# Antibody recognition of the uS3 KH domain

The target was the type-2 KH domain of small ribosomal subunit protein uS3 from Methanothermobacter thermautotrophicus.

Target sequence: IDEYLEKELERAGYGGMDVQVTPMGTMVVVYAERPGMVIGRGGKTVRAITQKLKNKFDLENPQVEVKEVD

Starting antibody Fv, numbered sequentially along each chain: VH: EVQLVESGGGLVQPGRSLRLSCTASGFTLSKYFFSWVRQAPGKGLEWVAEIEDNGNLIHTEYAESVKGRFTISRDDSKSIVYLQMNSLRTEDTALYYCTRIDQSYDSSTGTVYFYMDVWGKGTTVTVSS VL: DIQMTQSPSSVSASVGDRVTITCRASQSVSKYFNWYQQKPGKAPKLLIYAASRLQSGVPSRFSGSGSGTDFTLTISSLQPEDFASYFCQQTYGLTITFGGGTKVEME

Co-folded model of the target and the binder:
């Protein structure tokens, strides 16, 4: 997951990720210098990332949260 | 010093094509998204297209009036944003602005806001028989 | 597309007047909403983003308010350089749309 996100989010200033498994699904926290480039207008980029994570890594109910790296 | 300069406008007949260029300087293009906005003579602003490129994930969106005819693209190695305009119509006559899209992230809500913080002077496209 | 209806289409005012411009969206746009100023022969300039946040370098006499469908731009004391056209913009929808503009001109 980390290698995939590092490649996909280079321009966003990818700062790593954390995975948290919960009873409701898998939370992927993505750190970026430019969170808006991960999220995109209307959230369309982060939804695309979430779907790719689900399909590529077989995650159950994945959710992506984006946080700023200062 | 941050600047956007449009070029490639001109007089063309309906059905023909033009490619507009937007040359950017004074900032790092890869940190921003871009759009084109047009203004017909004496009229208001009409958004045309946007490009959101974060490296390997590229999203483009178009106004319904230009969808299928116009294509926005960018070449960061040349610091240029393009608008390819095919099958031009008289209603495409306007001053075309290139815009830089900046962002503001609200860490308390996780919300991001986008806005056009830098505009070029525009390049004129006239589509007439 | 989300329609943005600005009113009034024009207003005549004097230096020192309080000027209020409104913009109504055809559906909720939350706070994904901006204001731009355009002087004759010039490109537009960003004034306010996120409905109420002032862009750097914009005088404090400009303020914005609203959320959802109804938005207001207020100039608390009109200055000579404020005679211009003003445009609202929503960025919530799939497509971006502007209001029709409001021309603020000298009485």
């Amino acid at each position: 997951i980390d290698e995939y996100l590092e490649k996909e989010l280079e321009r966003a200033g990818y700062g790593g990720m954390d995975v948290q498994v919960t009873p409701m699904g898998t939370m992927v926290v993505v750190y970026a210098e430019r969170p808006g480039m991960v999220i995109g207008r209307g959230g369309k980029t982060v939804r695309a990332i979430t779907q790719k994570l689900k399909n590529k890594f077989d995650l159950e109910n994945p959710q992506v949260e984006v946080k700023e790296v200062d | 010093e941050v600047q956007l300069v449009e070029s490639g406008g001109g007089l063309v007949q309906p059905g023909r094509s033009l490619r507009l260029s937007c040359t950017a300087s004074g900032f790092t293009l890869s940190k921003y998204f871009f759009s084109w906005v047009r203004q017909a003579p004496g009229k208001g602003l009409e958004w045309v297209a946007e490009i959101e490129d974060n490296g390997n994930l590229i999203h483009t969106e178009y106004a319904e009036s230009v969808k299928g005819r116009f294509t926005i693209s960018r070449d960061d190695s040349k610091s240029i944003v393009y608008l390819q305009m095919n099958s031009l119509r008289t209603e495409d006559t306007a001053l075309y602005y290139c815009t830089r899209i900046d962002q503001s992230y609200d860490s308390s809500t996780g919300t991001v806001y986008f806005y056009m913080d830098v505009w070029g002077k525009g390049t004129t496209v006239t589509v007439s028989s | 597309d989300i329609q943005m209806t600005q009113s009034p289409s024009s207003v005549s005012a004097s230096v020192g007047d309080r000027v209020t411009i409104t913009c109504r969206a055809s559906q909720s746009v939350s706070k994904y909403f901006n204001w731009y100023q355009q002087k004759p022969g010039k490109a537009p300039k960003l004034l306010i983003y996120a409905a109420s946040r002032l862009q750097s370098g914009v005088p404090s006499r400009f303020s914005g308010s609203g959320s959802g469908t109804d938005f207001t731009l207020t100039i608390s004391s009109l200055q000579p350089e404020d005679f211009a056209s003003y445009f609202c913009q929503q960025t919530y929808g799939l497509t971006i749309t502007f209001g029709g503009g409001t021309k603020v001109e000298m009485e």

Every structure and every effect on binding described here was predicted by computer, and none was measured.

## Round 1. Heavy-chain Y105->F/F114->Y

The double change Y105->F/F114->Y in CDR-H3 outperformed the starting design in silico and became the running best. Heavy-chain F105 lost the tyrosine's hydrogen bond to the backbone of target V66, but its ring stayed against target P35, I39 and E68. Heavy-chain Y114 still lay on target G36, G40 and R41, and added hydrogen bonds to the backbone of those glycines. Elsewhere, heavy-chain L57 lost contact with target K52.

Glycine leaves the main chain accessible, which may have suited the new hydroxyl, but neither change could be credited separately.

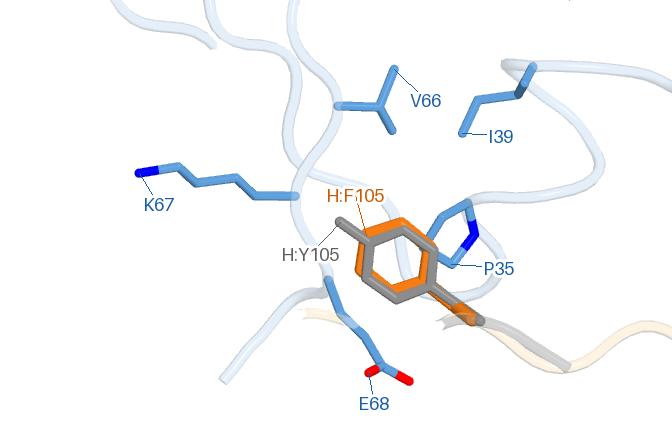
Heavy-chain Y105->F, with the old side chain in gray, the new one in orange, and target P35, I39, V66, K67 and E68 in blue. Throughout, dashed lines are the polar contacts of just the one model drawn; the description keeps to bonds found in a majority of the models.

## Round 2. Heavy-chain E50->Q/Q103->E

With E50->Q/Q103->E, the design roughly matched the running best in silico and was not kept. Heavy-chain E50 had formed salt bridges with target R41 and K44, whereas Q50 only grazed R41. Heavy-chain E103 preserved the glutamine's contacts with target G36 and also lay against R34. Heavy-chain E52 exchanged its hydrogen bond to the backbone of target R41 for a salt bridge with that residue, so a neighboring acid may have covered for the missing one.

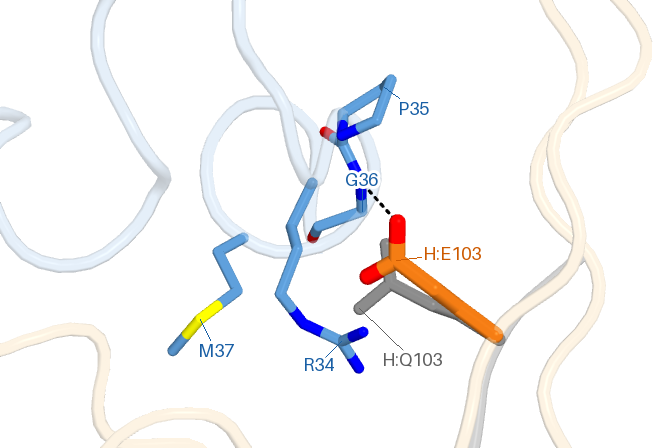
Heavy-chain Q103->E beside target R34, P35, G36 and M37.

## Round 3. Heavy-chain F105->L

The single change F105->L underperformed the running best in silico, and phenylalanine stayed. Leucine still reached target P35 and E68 but no longer met I39. The broader aromatic ring probably covered this partly nonpolar surface more completely.

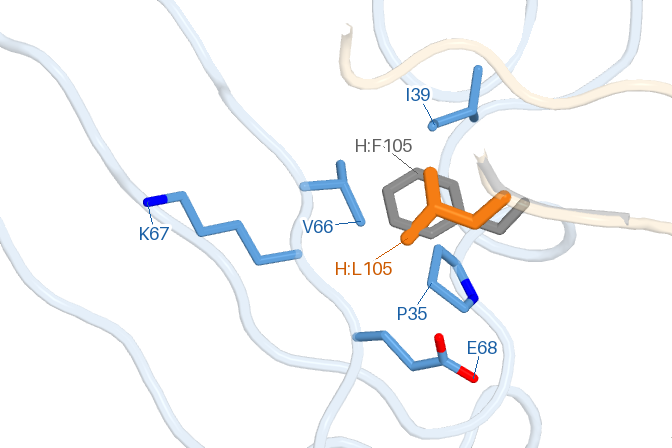
Heavy-chain F105->L near target P35, I39 and E68.

## Round 4. Heavy-chain G55->T

G55->T in CDR-H2 made little difference in silico and was set aside. The glycine had only brushed target R11, while threonine rested on target E8 and hydrogen-bonded to its backbone. Heavy-chain N56 moved its hydrogen bond from the backbone of target K7 to E8, and heavy-chain L57 regained target K52. The added contacts brought no evident advantage.

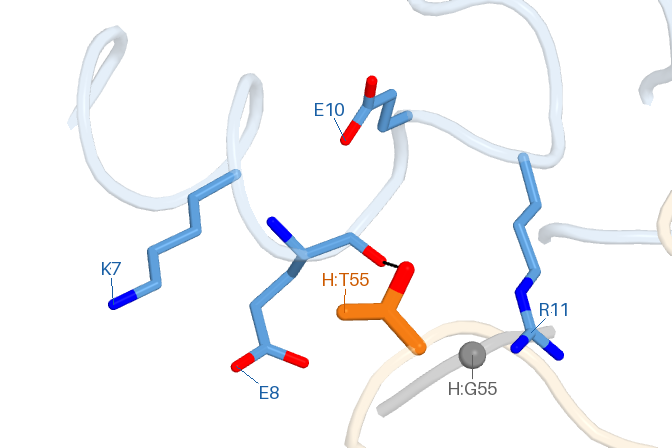
Heavy-chain G55->T alongside target K7, E8, E10 and R11.

## Round 5. Heavy-chain N54->L

N54->L outperformed the running best in silico and was carried forward. Asparagine had hydrogen-bonded to the backbone of target M37, and leucine instead settled against target L9 and M37. Nearby, heavy-chain N56 switched from the backbone of target K7 to E8, heavy-chain L57 met target K52, and heavy-chain E52 eased away from target R41.

The same shifts at positions 56 and 57 had brought no benefit in round 4. The likelier explanation was therefore the leucine itself, whose nonpolar contact seemed worth more than the hydrogen bond it replaced.

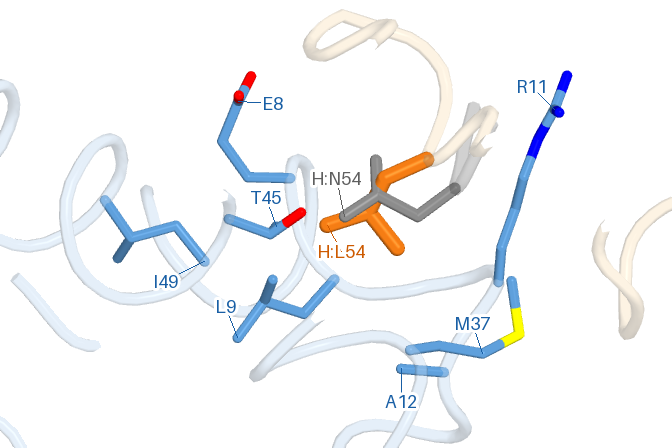
Heavy-chain N54->L among target L9, A12, M37, T45 and I49.

## Round 6. Heavy-chain N56->D/light-chain G93->S

Heavy-chain N56->D/light-chain G93->S came out level with the running best in silico, and neither change was retained. The asparagine side chain had hydrogen-bonded to target E8. Aspartate bonded to E8 through its own backbone and formed a salt bridge with target K52, a gain perhaps offset by the negative charge of E8 close by. Light-chain S93 held target R41 through its main chain, just as glycine had.

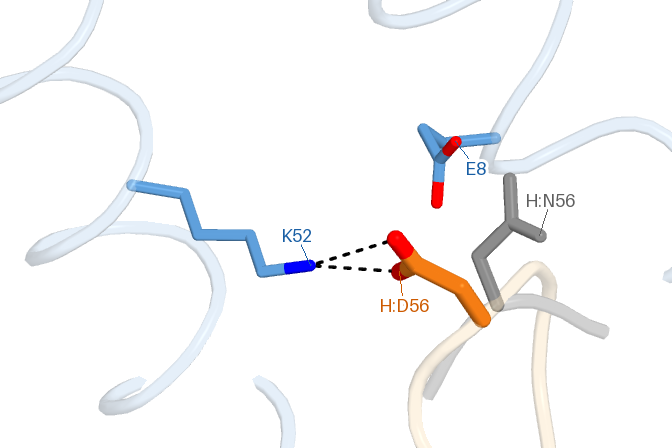
Heavy-chain N56->D with target E8 and K52.

## Round 7. Heavy-chain H59->N/F105->D

In silico, H59->N/F105->D underperformed the running best by a wide margin and was discarded. Heavy-chain H59 had lain against target K44 and T45, and asparagine replaced those contacts with a hydrogen bond to T45. Heavy-chain F105 had covered target P35, I39, K67 and E68, whereas aspartate rested only on P35 and put a negative charge near E68. Heavy-chain V112 also lost target I39.

Lost nonpolar contact and added repulsion at position 105 were plausible causes, consistent with round 3, although position 59 may have contributed.

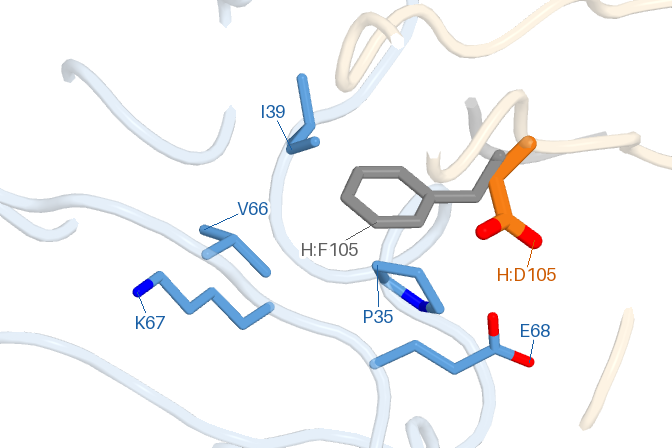
Heavy-chain F105->D facing target P35, I39, K67 and E68.

## Round 8. Heavy-chain N56->E

The N56->E variant performed on a par with the running best in silico, so asparagine remained. Glutamate gave up the hydrogen bond and close contact with target E8 and placed a like charge near it. The contacts did not explain why this cost so little.

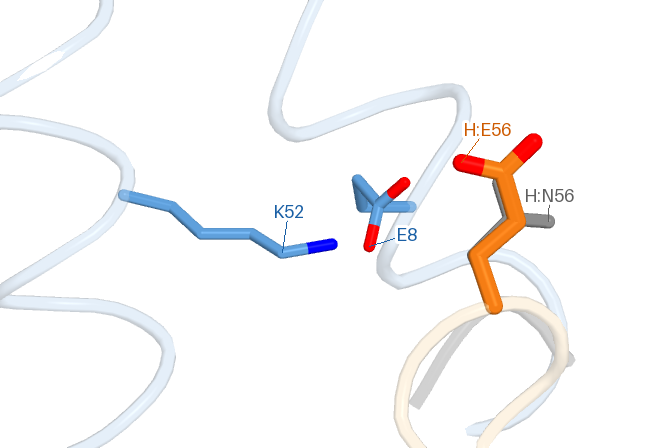
Heavy-chain N56->E near target E8 and K52.

## Round 9. Heavy-chain L57->I

L57->I left performance in silico essentially unchanged and was not adopted. Isoleucine leaned on target I49 and K52 as leucine had, and heavy-chain E52 regained close contact with target R41. This face of the target helix appeared indifferent to where the side chain branched.

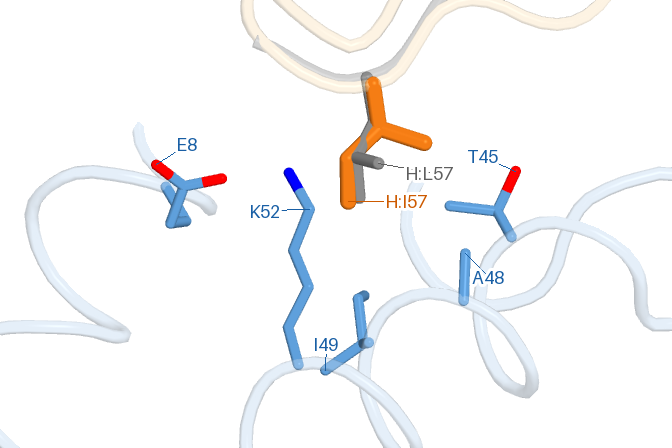
Heavy-chain L57->I beside target T45, A48, I49 and K52.

## Round 10. Heavy-chain K31->D/E50->K

The charge reversals K31->D/E50->K greatly underperformed the running best in silico and were dropped. The antibody took up a different predicted pose. Heavy-chain K31 had rested on target R34 and bonded to it through its own backbone, but D31 found no lasting partner. Heavy-chain K50 lost the salt bridges to target R41 and K44 and ended up near the like charge of target R47.

A neutral residue at position 50 had been tolerated in round 2, but a positive one may have been repelled by this basic patch. With two changes and an altered pose, the cause stayed uncertain.

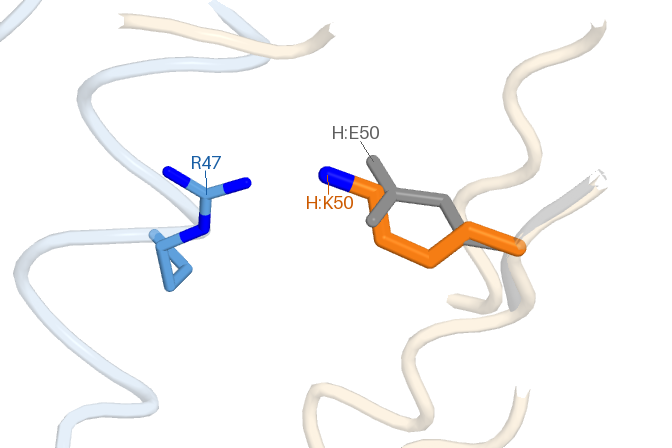
Heavy-chain E50->K near target R47, with the old binder laid onto the new pose.

## Round 11. Heavy-chain Y32->I/light-chain T91->R

The design carrying heavy-chain Y32->I/light-chain T91->R underperformed severely in silico, leaving the running best in place. Heavy-chain Y32 had lain against target R34, while isoleucine only skimmed R34 and M37. The backbone of light-chain T91 had hydrogen-bonded to target R41, and arginine lost that bond while bringing a positive charge close. A new salt bridge between heavy-chain K31 and target E33 evidently did not compensate. Either the missing ring or the disturbance around R41 could have accounted for the decline.

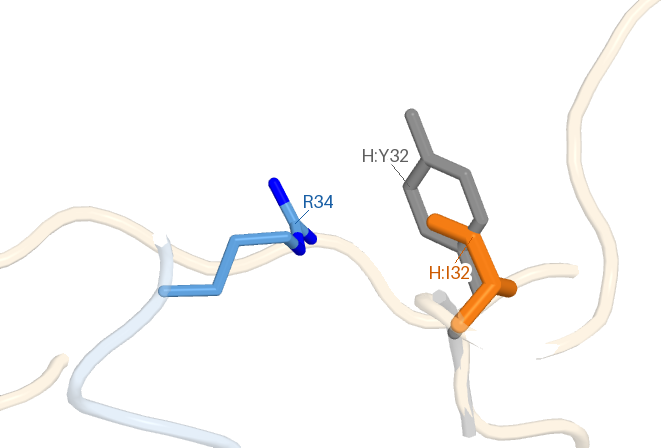
Heavy-chain Y32->I next to target R34.

## Round 12. Heavy-chain S30->G/L54->I

S30->G/L54->I was comparable to the running best in silico and went no further. Heavy-chain G30 replaced the serine's contact with target R11 by a hydrogen bond from its own backbone. Heavy-chain I54 kept target L9 and M37 and also reached R11 and A12. Either aliphatic residue seemed to serve at position 54, and the wider contact brought no net gain in this pairing.

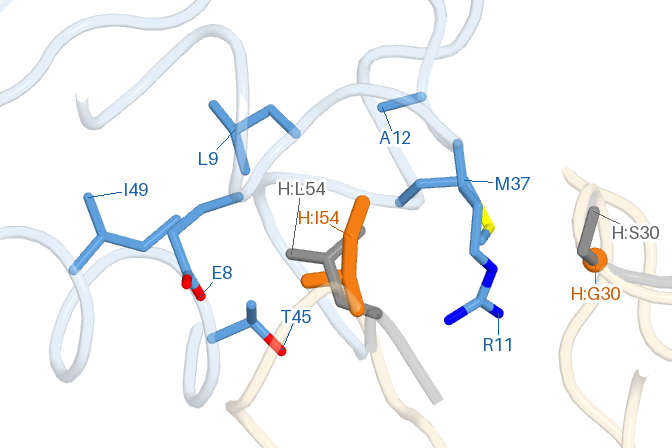
Heavy-chain S30->G/L54->I with target L9, R11, A12 and M37.

## Round 13. Light-chain Y92->W

Y92->W in CDR-L3 had no appreciable effect in silico, and tyrosine was retained. Both residues made only glancing contact with target R41, so the larger ring apparently had no further surface to engage.

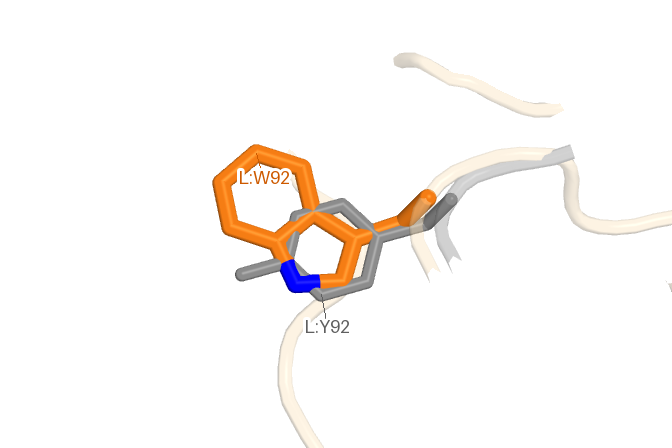
Light-chain Y92->W, with no target residue close enough to be drawn.

## Round 14. Heavy-chain N56->D

Tried alone, N56->D roughly equaled the running best in silico and was not kept. Aspartate stayed against target E8 despite their like charges, and hydrogen-bonded to it through the backbone instead of the side chain. Heavy-chain S30, E52 and L54 gained contacts with target R11, R41 and V38, respectively. The salt bridge to target K52 seen in round 6 did not recur, which suggested that tolerance of an acid here did not depend on it.

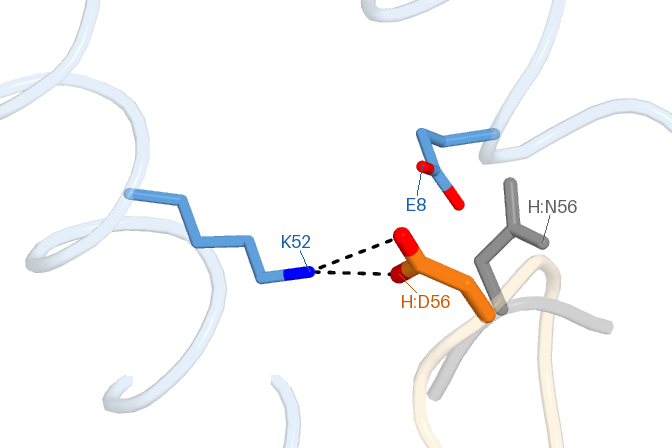
The single change heavy-chain N56->D beside target E8 and K52.

## Round 15. Heavy-chain S30->Y/L54->H

S30->Y/L54->H underperformed the running best in silico and was rejected. Heavy-chain Y30 touched target R11 as serine had. Heavy-chain H54 stayed on target M37 and hydrogen-bonded to its backbone and to target T45, but it lost L9. The backbone of heavy-chain D53 also lost its bond to target R11.

Like the original asparagine, histidine offered polar bonds where an aliphatic group seemed to fit better. A contribution from position 30 could not be excluded.

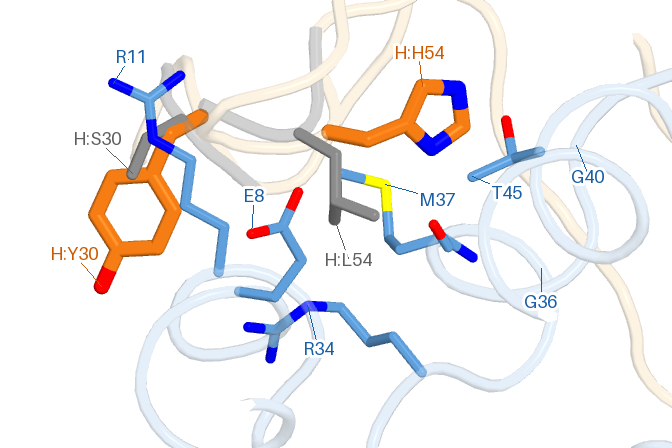
Heavy-chain S30->Y/L54->H among target R11, R34, M37 and T45.

## Round 16. Heavy-chain L57->T/Y114->F

The pair L57->T/Y114->F held even with the running best in silico and did not replace it. Heavy-chain T57 exchanged the leucine's contacts with target I49 and K52 for a hydrogen bond to K52, which the backbone of heavy-chain N56 also engaged. Heavy-chain F114 remained on target G36, G40 and R41 but lost the hydrogen bonds to the glycine backbones.

Either the hydroxyl mattered little or the new bonds made up for it. The result cautioned against assigning the gain of round 1 to Y114 alone.

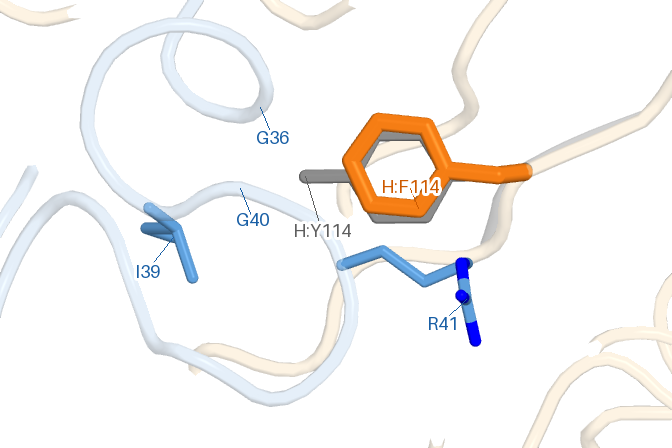
Heavy-chain Y114->F near target G36, I39, G40 and R41.

## Round 17. Heavy-chain K31->R/Q103->Y

With K31->R/Q103->Y, the design outperformed the running best in silico and took its place. Heavy-chain R31 kept the lysine's contacts with target R34, despite their neighboring positive charges, and added a salt bridge with target E33 and a hydrogen bond to the backbone of target R11. Heavy-chain Y103 gave up the glutamine's hydrogen bond to the backbone of target G36, but lay across P35 as well as R34 and G36.

Arginine can donate hydrogen bonds in several directions, and aromatic rings sit well against proline. Either feature, or both, may have produced the gain.

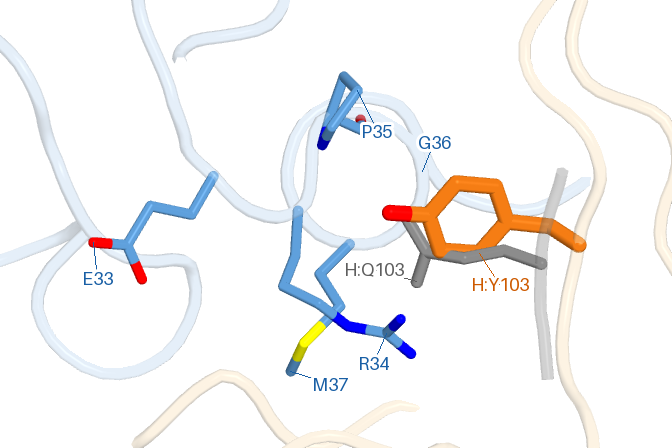
Heavy-chain Q103->Y alongside target E33, R34, P35, G36 and M37.

## Round 18. Heavy-chain G55->E/N56->D

G55->E/N56->D performed much like the running best in silico and was not carried forward. Where glycine had scarcely reached target R11, heavy-chain E55 lay against target E8 and bonded to it through the main chain, with its charge near target E10. Heavy-chain D56 traded the asparagine's side-chain bond to E8 for a backbone one. Repulsion among these acids may have canceled any benefit from the new bonds.

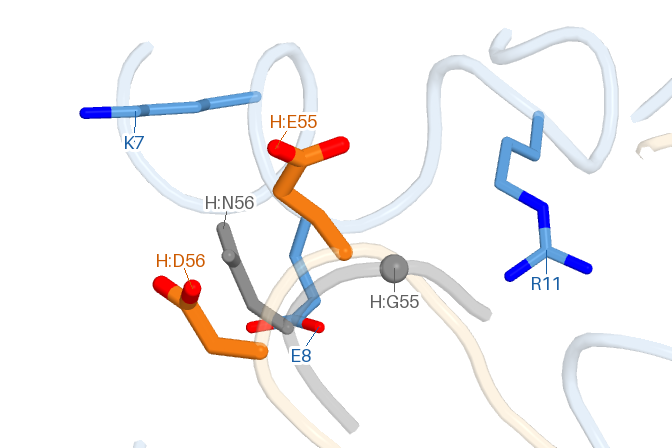
Heavy-chain G55->E/N56->D beside target K7, E8 and R11.

## The resulting design

The overall best was the design from round 17, which far outperformed the starting antibody in silico and had a confidently predicted interface. It carried heavy-chain K31->R/N54->L/Q103->Y/Y105->F/F114->Y and no light-chain changes.

Final sequence: VH: EVQLVESGGGLVQPGRSLRLSCTASGFTLSRYFFSWVRQAPGKGLEWVAEIEDLGNLIHTEYAESVKGRFTISRDDSKSIVYLQMNSLRTEDTALYYCTRIDYSFDSSTGTVYYYMDVWGKGTTVTVSS VL: DIQMTQSPSSVSASVGDRVTITCRASQSVSKYFNWYQQKPGKAPKLLIYAASRLQSGVPSRFSGSGSGTDFTLTISSLQPEDFASYFCQQTYGLTITFGGGTKVEME

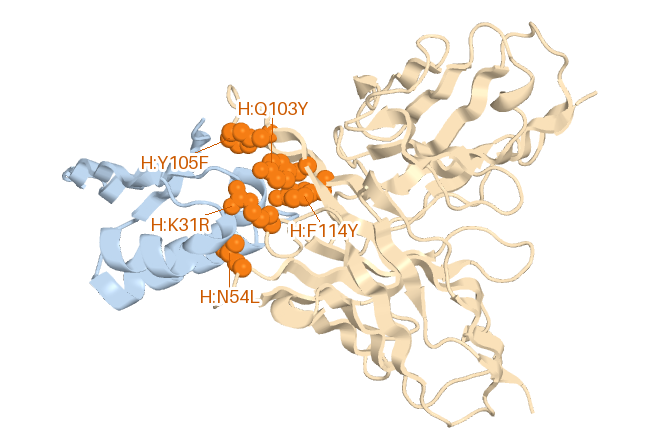
The whole final complex, with the target in pale blue, the binder in pale orange and the side chains that differ from the start as orange spheres.

## What the predictions favored

Over the target stretch from R34 to R41, the predictions favored aromatic side chains in CDR-H3. The clearest case was heavy-chain F105 on target P35 and I39, where leucine fell short. Tyrosines at heavy-chain 103 and 114 belonged to favorable pairs, although their individual worth was unresolved. Against target L9 and M37, the preference was for an aliphatic residue at heavy-chain 54, leucine or probably isoleucine, even at the price of a hydrogen bond.

Around these surfaces, the favored designs complemented the target's charges. Heavy-chain E50 and E52 faced target R41 and K44, and the backbone of light-chain T91, G93 and L94 also held R41. Heavy-chain D53 and D76 paired with target R11, and heavy-chain D102 with R34, although those aspartates were never varied. Arginine at heavy-chain 31 reached target E33.

The predictions argued against a smaller or acidic residue at heavy-chain 105 and a polar one at 54. From paired changes only, they also disfavored positive charge at heavy-chain 50 or light-chain 91, an acid at heavy-chain 31, and loss of the rings at heavy-chain 32 and 59. Heavy-chain 55 to 57 and light-chain 92 and 93 tolerated the substitutions tried, but none improved predicted binding.